# Editing a minibinder against a FliH/HrpE domain protein

The target is the flagellar assembly protein FliH/type III secretion system HrpE domain-containing protein from Rhizobiaceae.

Target sequence: MSVLLSRYLKDFSAVVTPPPGDFSSEIANDFAQPDLLAAPVEEPVDVEAIRDEAYAEGHETAERELAEKHRQALEAMEEAHREELAAIRQKYEDEIAEHIGQAFQQMTTAVSGAVEAAVVRVLSPLIEEKIALQTAAAFASKVAEEIKEGTAVRLQVAGPDRLLETVKTRLAAIDASVDFRETSEIELSFQMGDSVLVTRLAGVVEAMEGLMNE

Starting binder sequence: SRIRRNGGNGEEEEKLKKFLKRELRKIKRLIKQIARNHIQIFVIDLLIKYNPFGLSEDEIKELLKEKKELKKQIKELKKELDETRNKIALSLE

Folding the sequences together gives this model.
Amino acid sequence: MSVLLSRYLKDFSAVVTPPPGDFSSEIANDFAQPDLLAAPVEEPVDVEAIRDEAYAEGHETAERELAEKHRQALEAMEEAHREELAAIRQKYEDEIAEHIGQAFQQMTTAVSGAVEAAVVRVLSPLIEEKIALQTAAAFASKVAEEIKEGTAVRLQVAGPDRLLETVKTRLAAIDASVDFRETSEIELSFQMGDSVLVTRLAGVVEAMEGLMNE
Amino acid sequence: SRIRRNGGNGEEEEKLKKFLKRELRKIKRLIKQIARNHIQIFVIDLLIKYNPFGLSEDEIKELLKEKKELKKQIKELKKELDETRNKIALSLE
């Protein structure tokens, strides 16, 4: 960046002033003889005075043309400098915008990952309980089928009170005498004579614990 | 979840363990995806409300379209979550 600016500054240092005019010696020669009263004389055309005047006019014209070229060069250099500064500014603005966008995306991804993990941890016990309640409802439906197919003798359902309430609710419409017994065990069990049905909720507890440690 | 007084419990128990691990891992993935979609909706809402990046009207319309799709996906993911839970519950009865 600074190397480019140094190059342009060197170009400004090459601007030169017009050369000084060298008129004094030529003009002095043209005014060398003031004593014109001695005799009337027909004056010849002064070829040297005409030549000196032509050189002076040519020099003045060259100075004006050089000054105009210098002015045009300066204007072009200033315009090029303004364009380069605008390009540098735009490049920095684009780079900053890109970095901000990347930082925003990285932060959003990191926050999302942390929230996702927290949601899984908070919801896991609730999902486990919902699976248990749904299992109890499905178990009750299976028990209802077994009662319909079999002999209604020695009907018992045992399990934790919270799951038993689901089974009781689901079996309320059945006209059968079912003995409900509260236990401290995980599983629901149903006994009808010599037949036994037992849920397999322990596997869910074990599998959920395993998944939470991943 | 039927236990009978018959042989073969070892192989059936191992099949159940593999099934439960697979289906519960699916539930975990579904929960993560639902959470991700909600976060993306929240981010879209903030981008539109404050417009910190100077979004055009067309860009805002595209964000609203994406938000609608994310809500539709949440509904589908919740349905799949419910179906997976029911499938697990039937296997445990």

All structures and outcomes here come from a structure prediction model, and real binding may differ.

1. Leu16, in the binder's first helix, rests against the target's Arg200. Is p.Leu16Phe good or bad for binding? Prediction: neither good nor bad. Phe16 meets the same arginine. Elsewhere, binder Glu13 gains a salt bridge to Arg200, and binder Ser1 loses a hydrogen bond to the backbone of target Val198. Either leucine or an aromatic ring can lie along an arginine side chain, which may explain the tie. The starting sequence remains the working design.

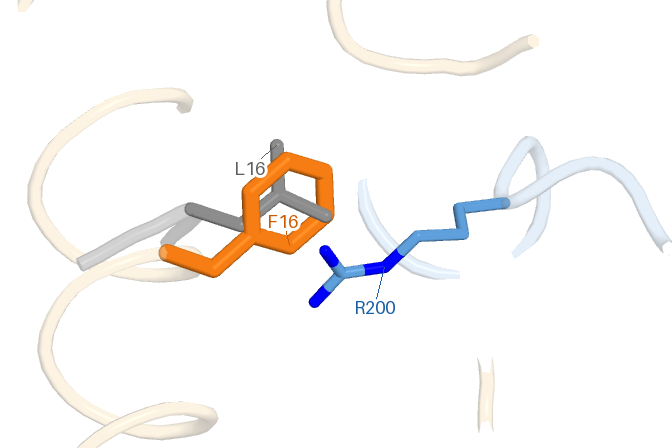
The p.Leu16Phe edit beside target Arg200, with the old side chain in gray, the new one in orange and the target residue in blue. Dashes in these pictures mark polar contacts in a single prediction; the text follows the consensus of the predictions, so the two can differ.

2. Binder Ile27, also in the first helix, makes a nonpolar contact with target Ile127. Does p.Ile27Tyr weaken or strengthen binding? Prediction: it weakens it. Tyr27 still reaches Ile127, but other contacts go, including the one between binder Ile31, a turn along the helix, and target Val120. A long ring with a polar tip probably fits this hydrophobic surface less well and disturbs the neighboring packing. Ile27 stays.

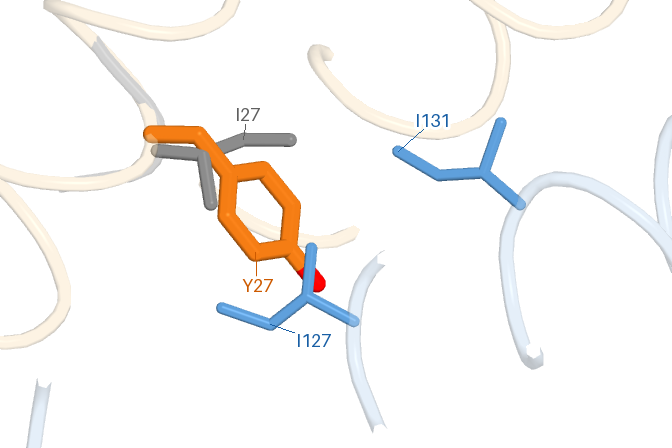
The p.Ile27Tyr edit with target Ile127 and Ile131.

3. In the binder's second helix, Ile88 sits against target Ile131. Before p.Ile88Leu goes on an order sheet, should we expect it to hurt binding? Prediction: yes, binding suffers. Leu88 only grazes Ile131, and new contacts from binder Glu59 and Leu63 to target Tyr8 do not make up the difference. Leucine and isoleucine are the same size but branch at different carbons, so the likely issue is shape. The working design keeps Ile88.

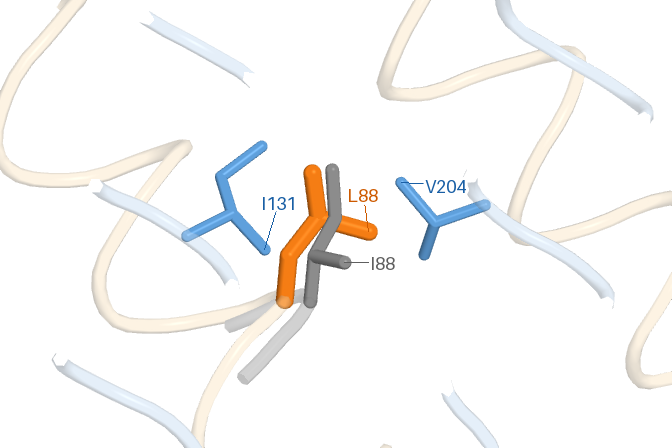
The p.Ile88Leu edit with target Ile131 and Val204.

4. Ile39, in the binder's first helix, touches Ser112 and Val115 on a target helix. With p.Ile39Phe, would you call the result a stronger or weaker binder? Prediction: stronger. Phe39 keeps Ser112, gives up Val115 and reaches target Thr108 and Val111, while binder Val43 also comes against Thr108. The broad ring plausibly covers more of the helix face. Binder Ser1 loses its hydrogen bond to target Val198 here, as in the tied and poorer candidates above, so that bond says little about the outcome. This candidate becomes the working design.

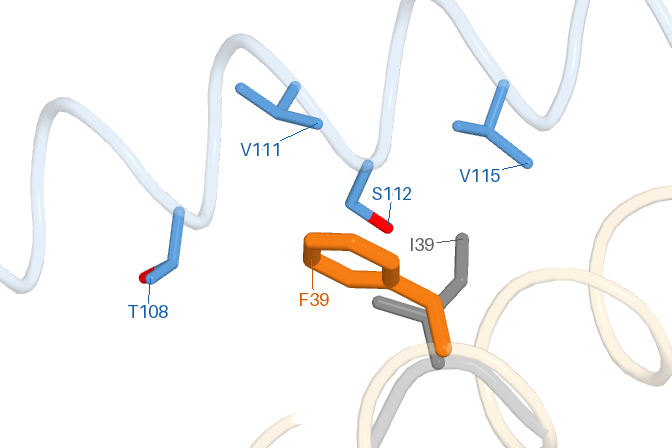
The p.Ile39Phe edit with target Thr108, Val111, Ser112 and Val115.

5. Farther along the binder's first helix, Leu47 leans on the ring of target Phe104. Might the p.Leu47Val variant bind more poorly? Prediction: no, binding should be similar. The shorter valine hardly reaches Phe104, and binder Leu24 loses contact with target Met208. Other binder residues also meet Phe104, which may be why a shorter side chain is tolerated here. With no advantage to offer, the edit is not carried forward.

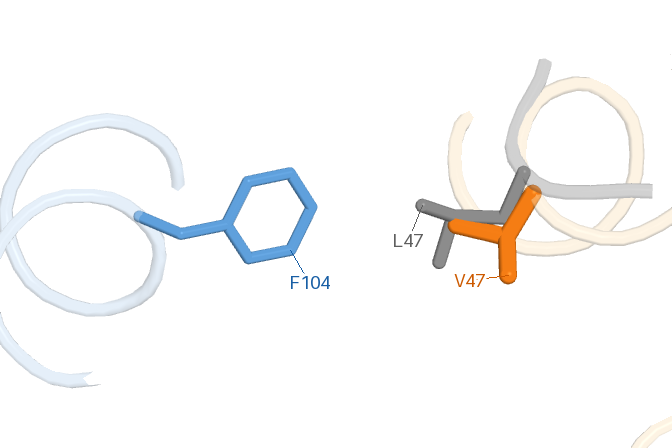
The p.Leu47Val edit beside target Phe104.

6. Glu13, early in the binder's first helix, makes only glancing contact with target Arg200. Good or bad for binding: p.Glu13Ile? Prediction: bad, by a wide margin. The model can no longer place the binder on the target with confidence, so there are no new contacts to interpret. The faint original contact does not explain so large a loss. Perhaps a negative charge near the arginine matters even without close contact, or this part of the helix needs a polar surface. Glu13 is retained.

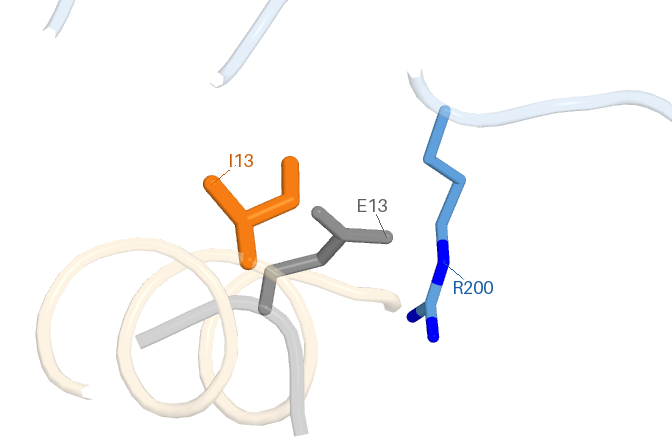
The p.Glu13Ile edit, laid onto the working design's pose, near target Arg200.

7. At the end of the binder's second helix, Leu92 nestles among target Thr135, Arg200 and Val204, and its backbone forms a hydrogen bond with that of Arg200. Does p.Leu92Tyr weaken or strengthen binding? Prediction: it weakens it. Tyr92 still touches Arg200 but loses Thr135, Val204 and the backbone bond. A new salt bridge from binder Glu13 to Arg200 does not compensate. The rigid ring seems too bulky to sit as leucine does, and it may shift the backbone. Leu92 stays.

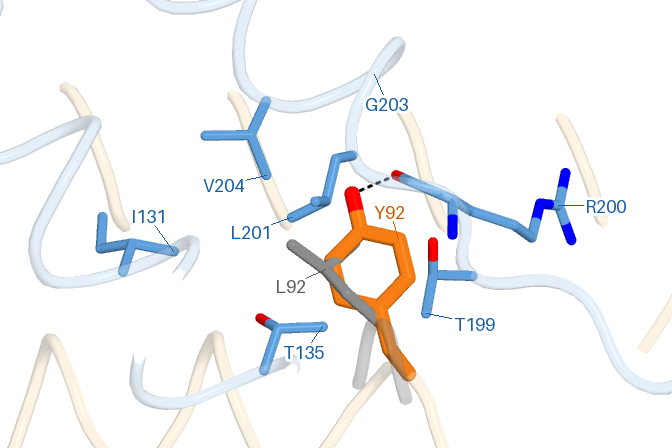
The p.Leu92Tyr edit among target residues including Thr135, Arg200 and Val204.

8. Back in the first helix, binder Glu13 just brushes target Arg200, and p.Glu13Asp shortens it while keeping the charge. Before ordering this candidate, would you expect it to hurt binding? Prediction: no, it is essentially neutral. Asp13 forms a salt bridge with Arg200, yet brings no overall gain. Since both acids are tolerated and isoleucine is not, charge or polarity appears to matter more than a close ion pair. The working design is unchanged.

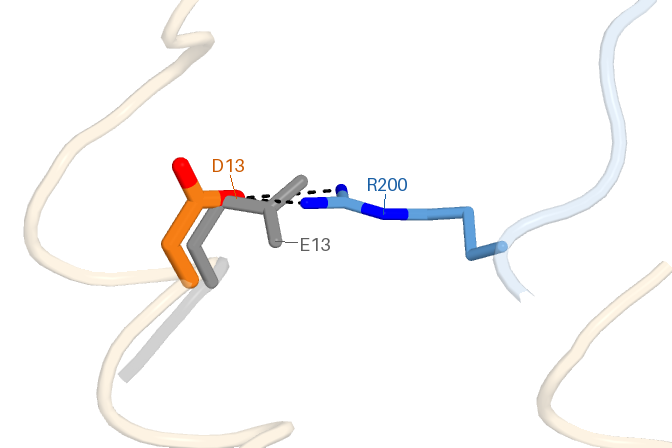
The p.Glu13Asp edit beside target Arg200.

9. Binder Ile88 lies against target Ile131, and p.Ile88Trp puts a large aromatic group at this second-helix position. Would the result be a stronger or weaker binder? Prediction: much weaker. No reliable bound arrangement emerges, so the tryptophan's contacts are unknown. Taken with the leucine result, this suggests a site fitted to isoleucine's compact shape, where being hydrophobic is not enough. The candidate is set aside.

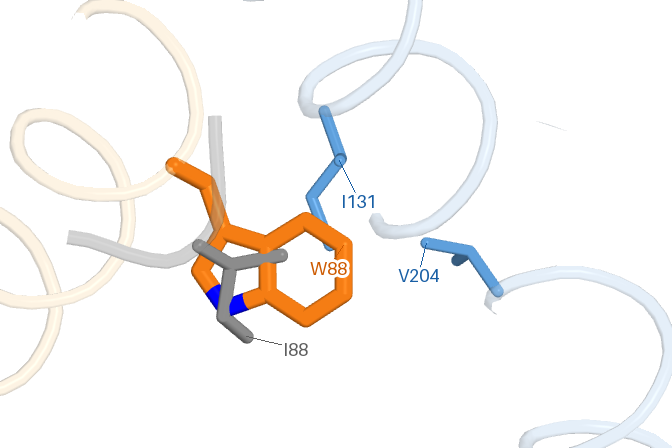
The p.Ile88Trp edit, laid onto the working design's pose, with target Ile131 and Val204.

10. Leu16 in the binder's first helix still rests on target Arg200 now that the working design carries Phe39. Might p.Leu16Phe make this version bind more poorly? Prediction: no, binding should be much the same. Phe16 keeps the arginine contact, and the other contacts hold steady. A tie in both backgrounds suggests that the extra ring surface finds nothing more to grip. Leu16 remains.

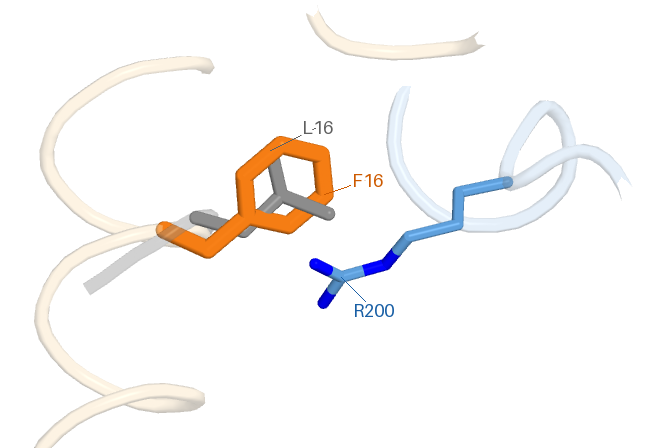
The p.Leu16Phe edit next to target Arg200.

11. Ile3, in the binder's N-terminal loop, touches Leu197 on a target strand. Is p.Ile3Asn good or bad for binding? Prediction: very bad. The binder's placement becomes too uncertain to read contacts from. Asparagine is a poor partner for leucine, because burying its amide costs hydrogen bonds to water, so the edit may remove a hydrophobic tether for the loop. The working design keeps Ile3.

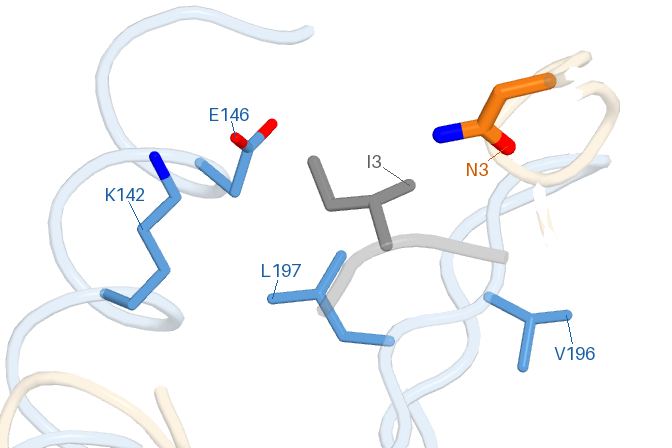
The p.Ile3Asn edit, laid onto the working design's pose, with target Lys142, Glu146, Val196 and Leu197.

12. Phe53, in the loop between the binder's helices, meets target Phe104. Does p.Phe53Ile weaken or strengthen binding? Prediction: it weakens it greatly. The model finds no dependable way to seat this candidate. Isoleucine is still nonpolar, so the likely loss is the ring's reach and flat face against an aromatic partner, although a change in the loop's shape is also possible. Phe53 stays.

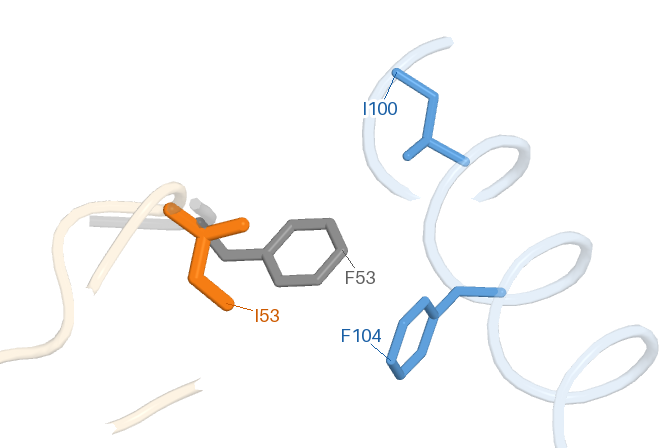
The p.Phe53Ile edit, laid onto the working design's pose, with target Ile100 and Phe104.

13. The binder's C-terminal residue, Glu93, lies just beyond the second helix and against target Ala138. Before p.Glu93Leu joins an order, should we expect it to hurt binding? Prediction: no, it helps. Leu93 keeps Ala138 and adds target Phe139, though neighboring binder Leu92 lets go of target Thr135. Alanine and phenylalanine offer a nonpolar surface, which leucine can probably cover without the cost of stripping water from a charged side chain. This candidate, carrying both Phe39 and Leu93, becomes the working design.

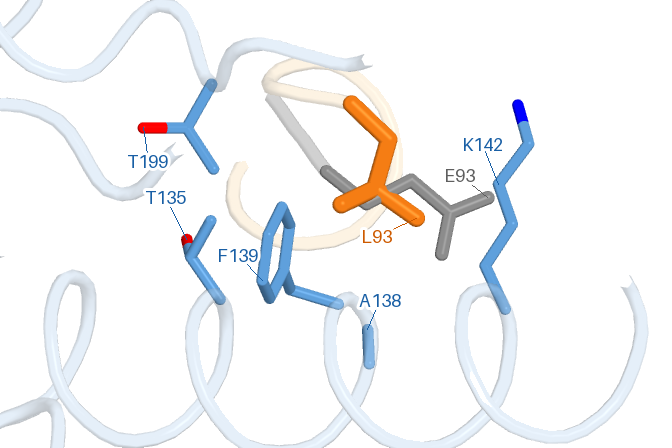
The p.Glu93Leu edit among target residues including Thr135, Ala138 and Phe139.

14. Leu46, in the binder's first helix, has no consistent contact with the target. If p.Leu46Phe were made, would you call the binder stronger or weaker? Prediction: neither, it is comparable to before. Phe46 reaches target Phe104, but the added contact brings no clear benefit. That ring already has binder Val43, Leu47 and Phe53 around it, so there may be little left to bury. The edit is not adopted.

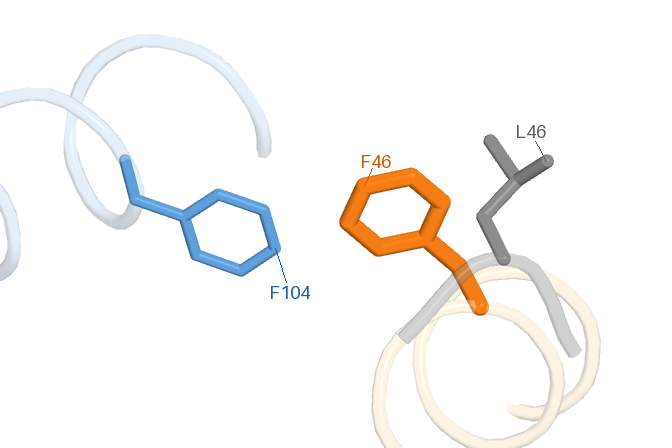
The p.Leu46Phe edit beside target Phe104.

15. Glu66, in the binder's second helix, forms a hydrogen bond with the backbone of target Met1. Might the p.Glu66Arg variant be expected to bind more poorly? Prediction: no, binding should be similar. Arg66 makes no lasting contact with the target. Chain ends are often mobile and exposed to water, so the lost bond probably contributes little. The working design keeps Glu66.

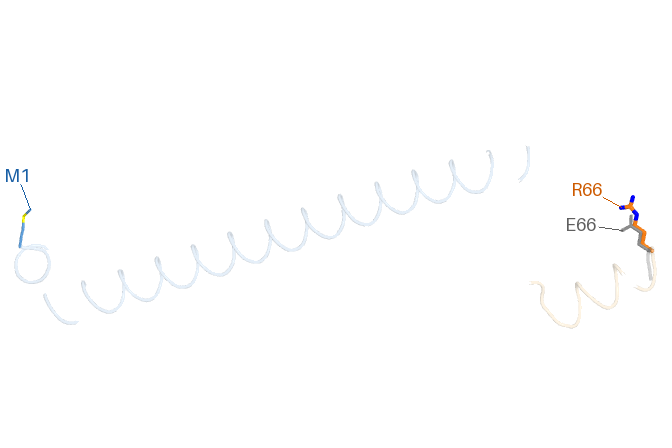
The p.Glu66Arg edit beside target Met1.

The best design overall carries p.Ile39Phe and p.Glu93Leu. It is predicted to bind far better than the starting sequence, and its interface is modelled with confidence.

Final binder sequence: SRIRRNGGNGEEEEKLKKFLKRELRKIKRLIKQIARNHFQIFVIDLLIKYNPFGLSEDEIKELLKEKKELKKQIKELKKELDETRNKIALSLL

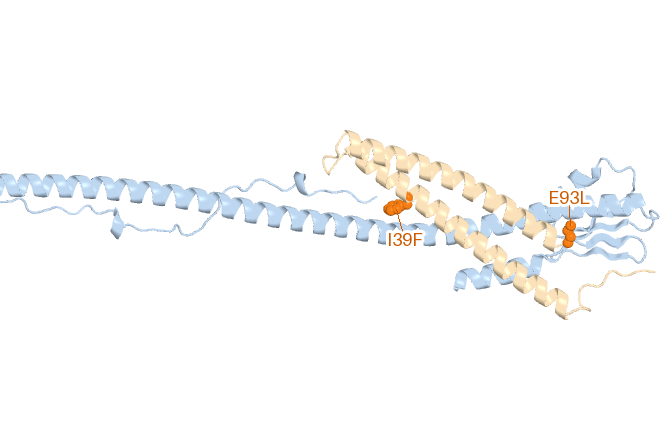
The whole final complex, with the target in pale blue, the binder in pale orange and the side chains changed by p.Ile39Phe and p.Glu93Leu as orange spheres.

Against this target, the predictions favor nonpolar side chains shaped to fit its helical surfaces. They prefer phenylalanine to isoleucine at binder position 39, against target Thr108, Val111 and Ser112, and at position 53, against target Phe104. Compact isoleucines suit binder positions 27 and 88, facing target Ile127 and Ile131 respectively. Leucine suits binder position 92, beside target Arg200 and Val204, and position 93, over target Ala138 and Phe139. Binder Leu20, Leu24 and Ile31 extend this hydrophobic face, and binder Arg25 and Arg36 form salt bridges to target Glu214 and Glu116, although no candidate tests these positions.

The predictions also favor keeping a hydrophobic residue at binder position 3 and an acidic one at position 13, even though neither is among the final model's steady contacts. They argue against bulky aromatics at positions 27, 88 and 92, and against even a change of branching at 88. Positions 16, 46, 47 and 66 tolerate the edits tried without gaining from them, so an added contact alone is no reason to expect tighter binding.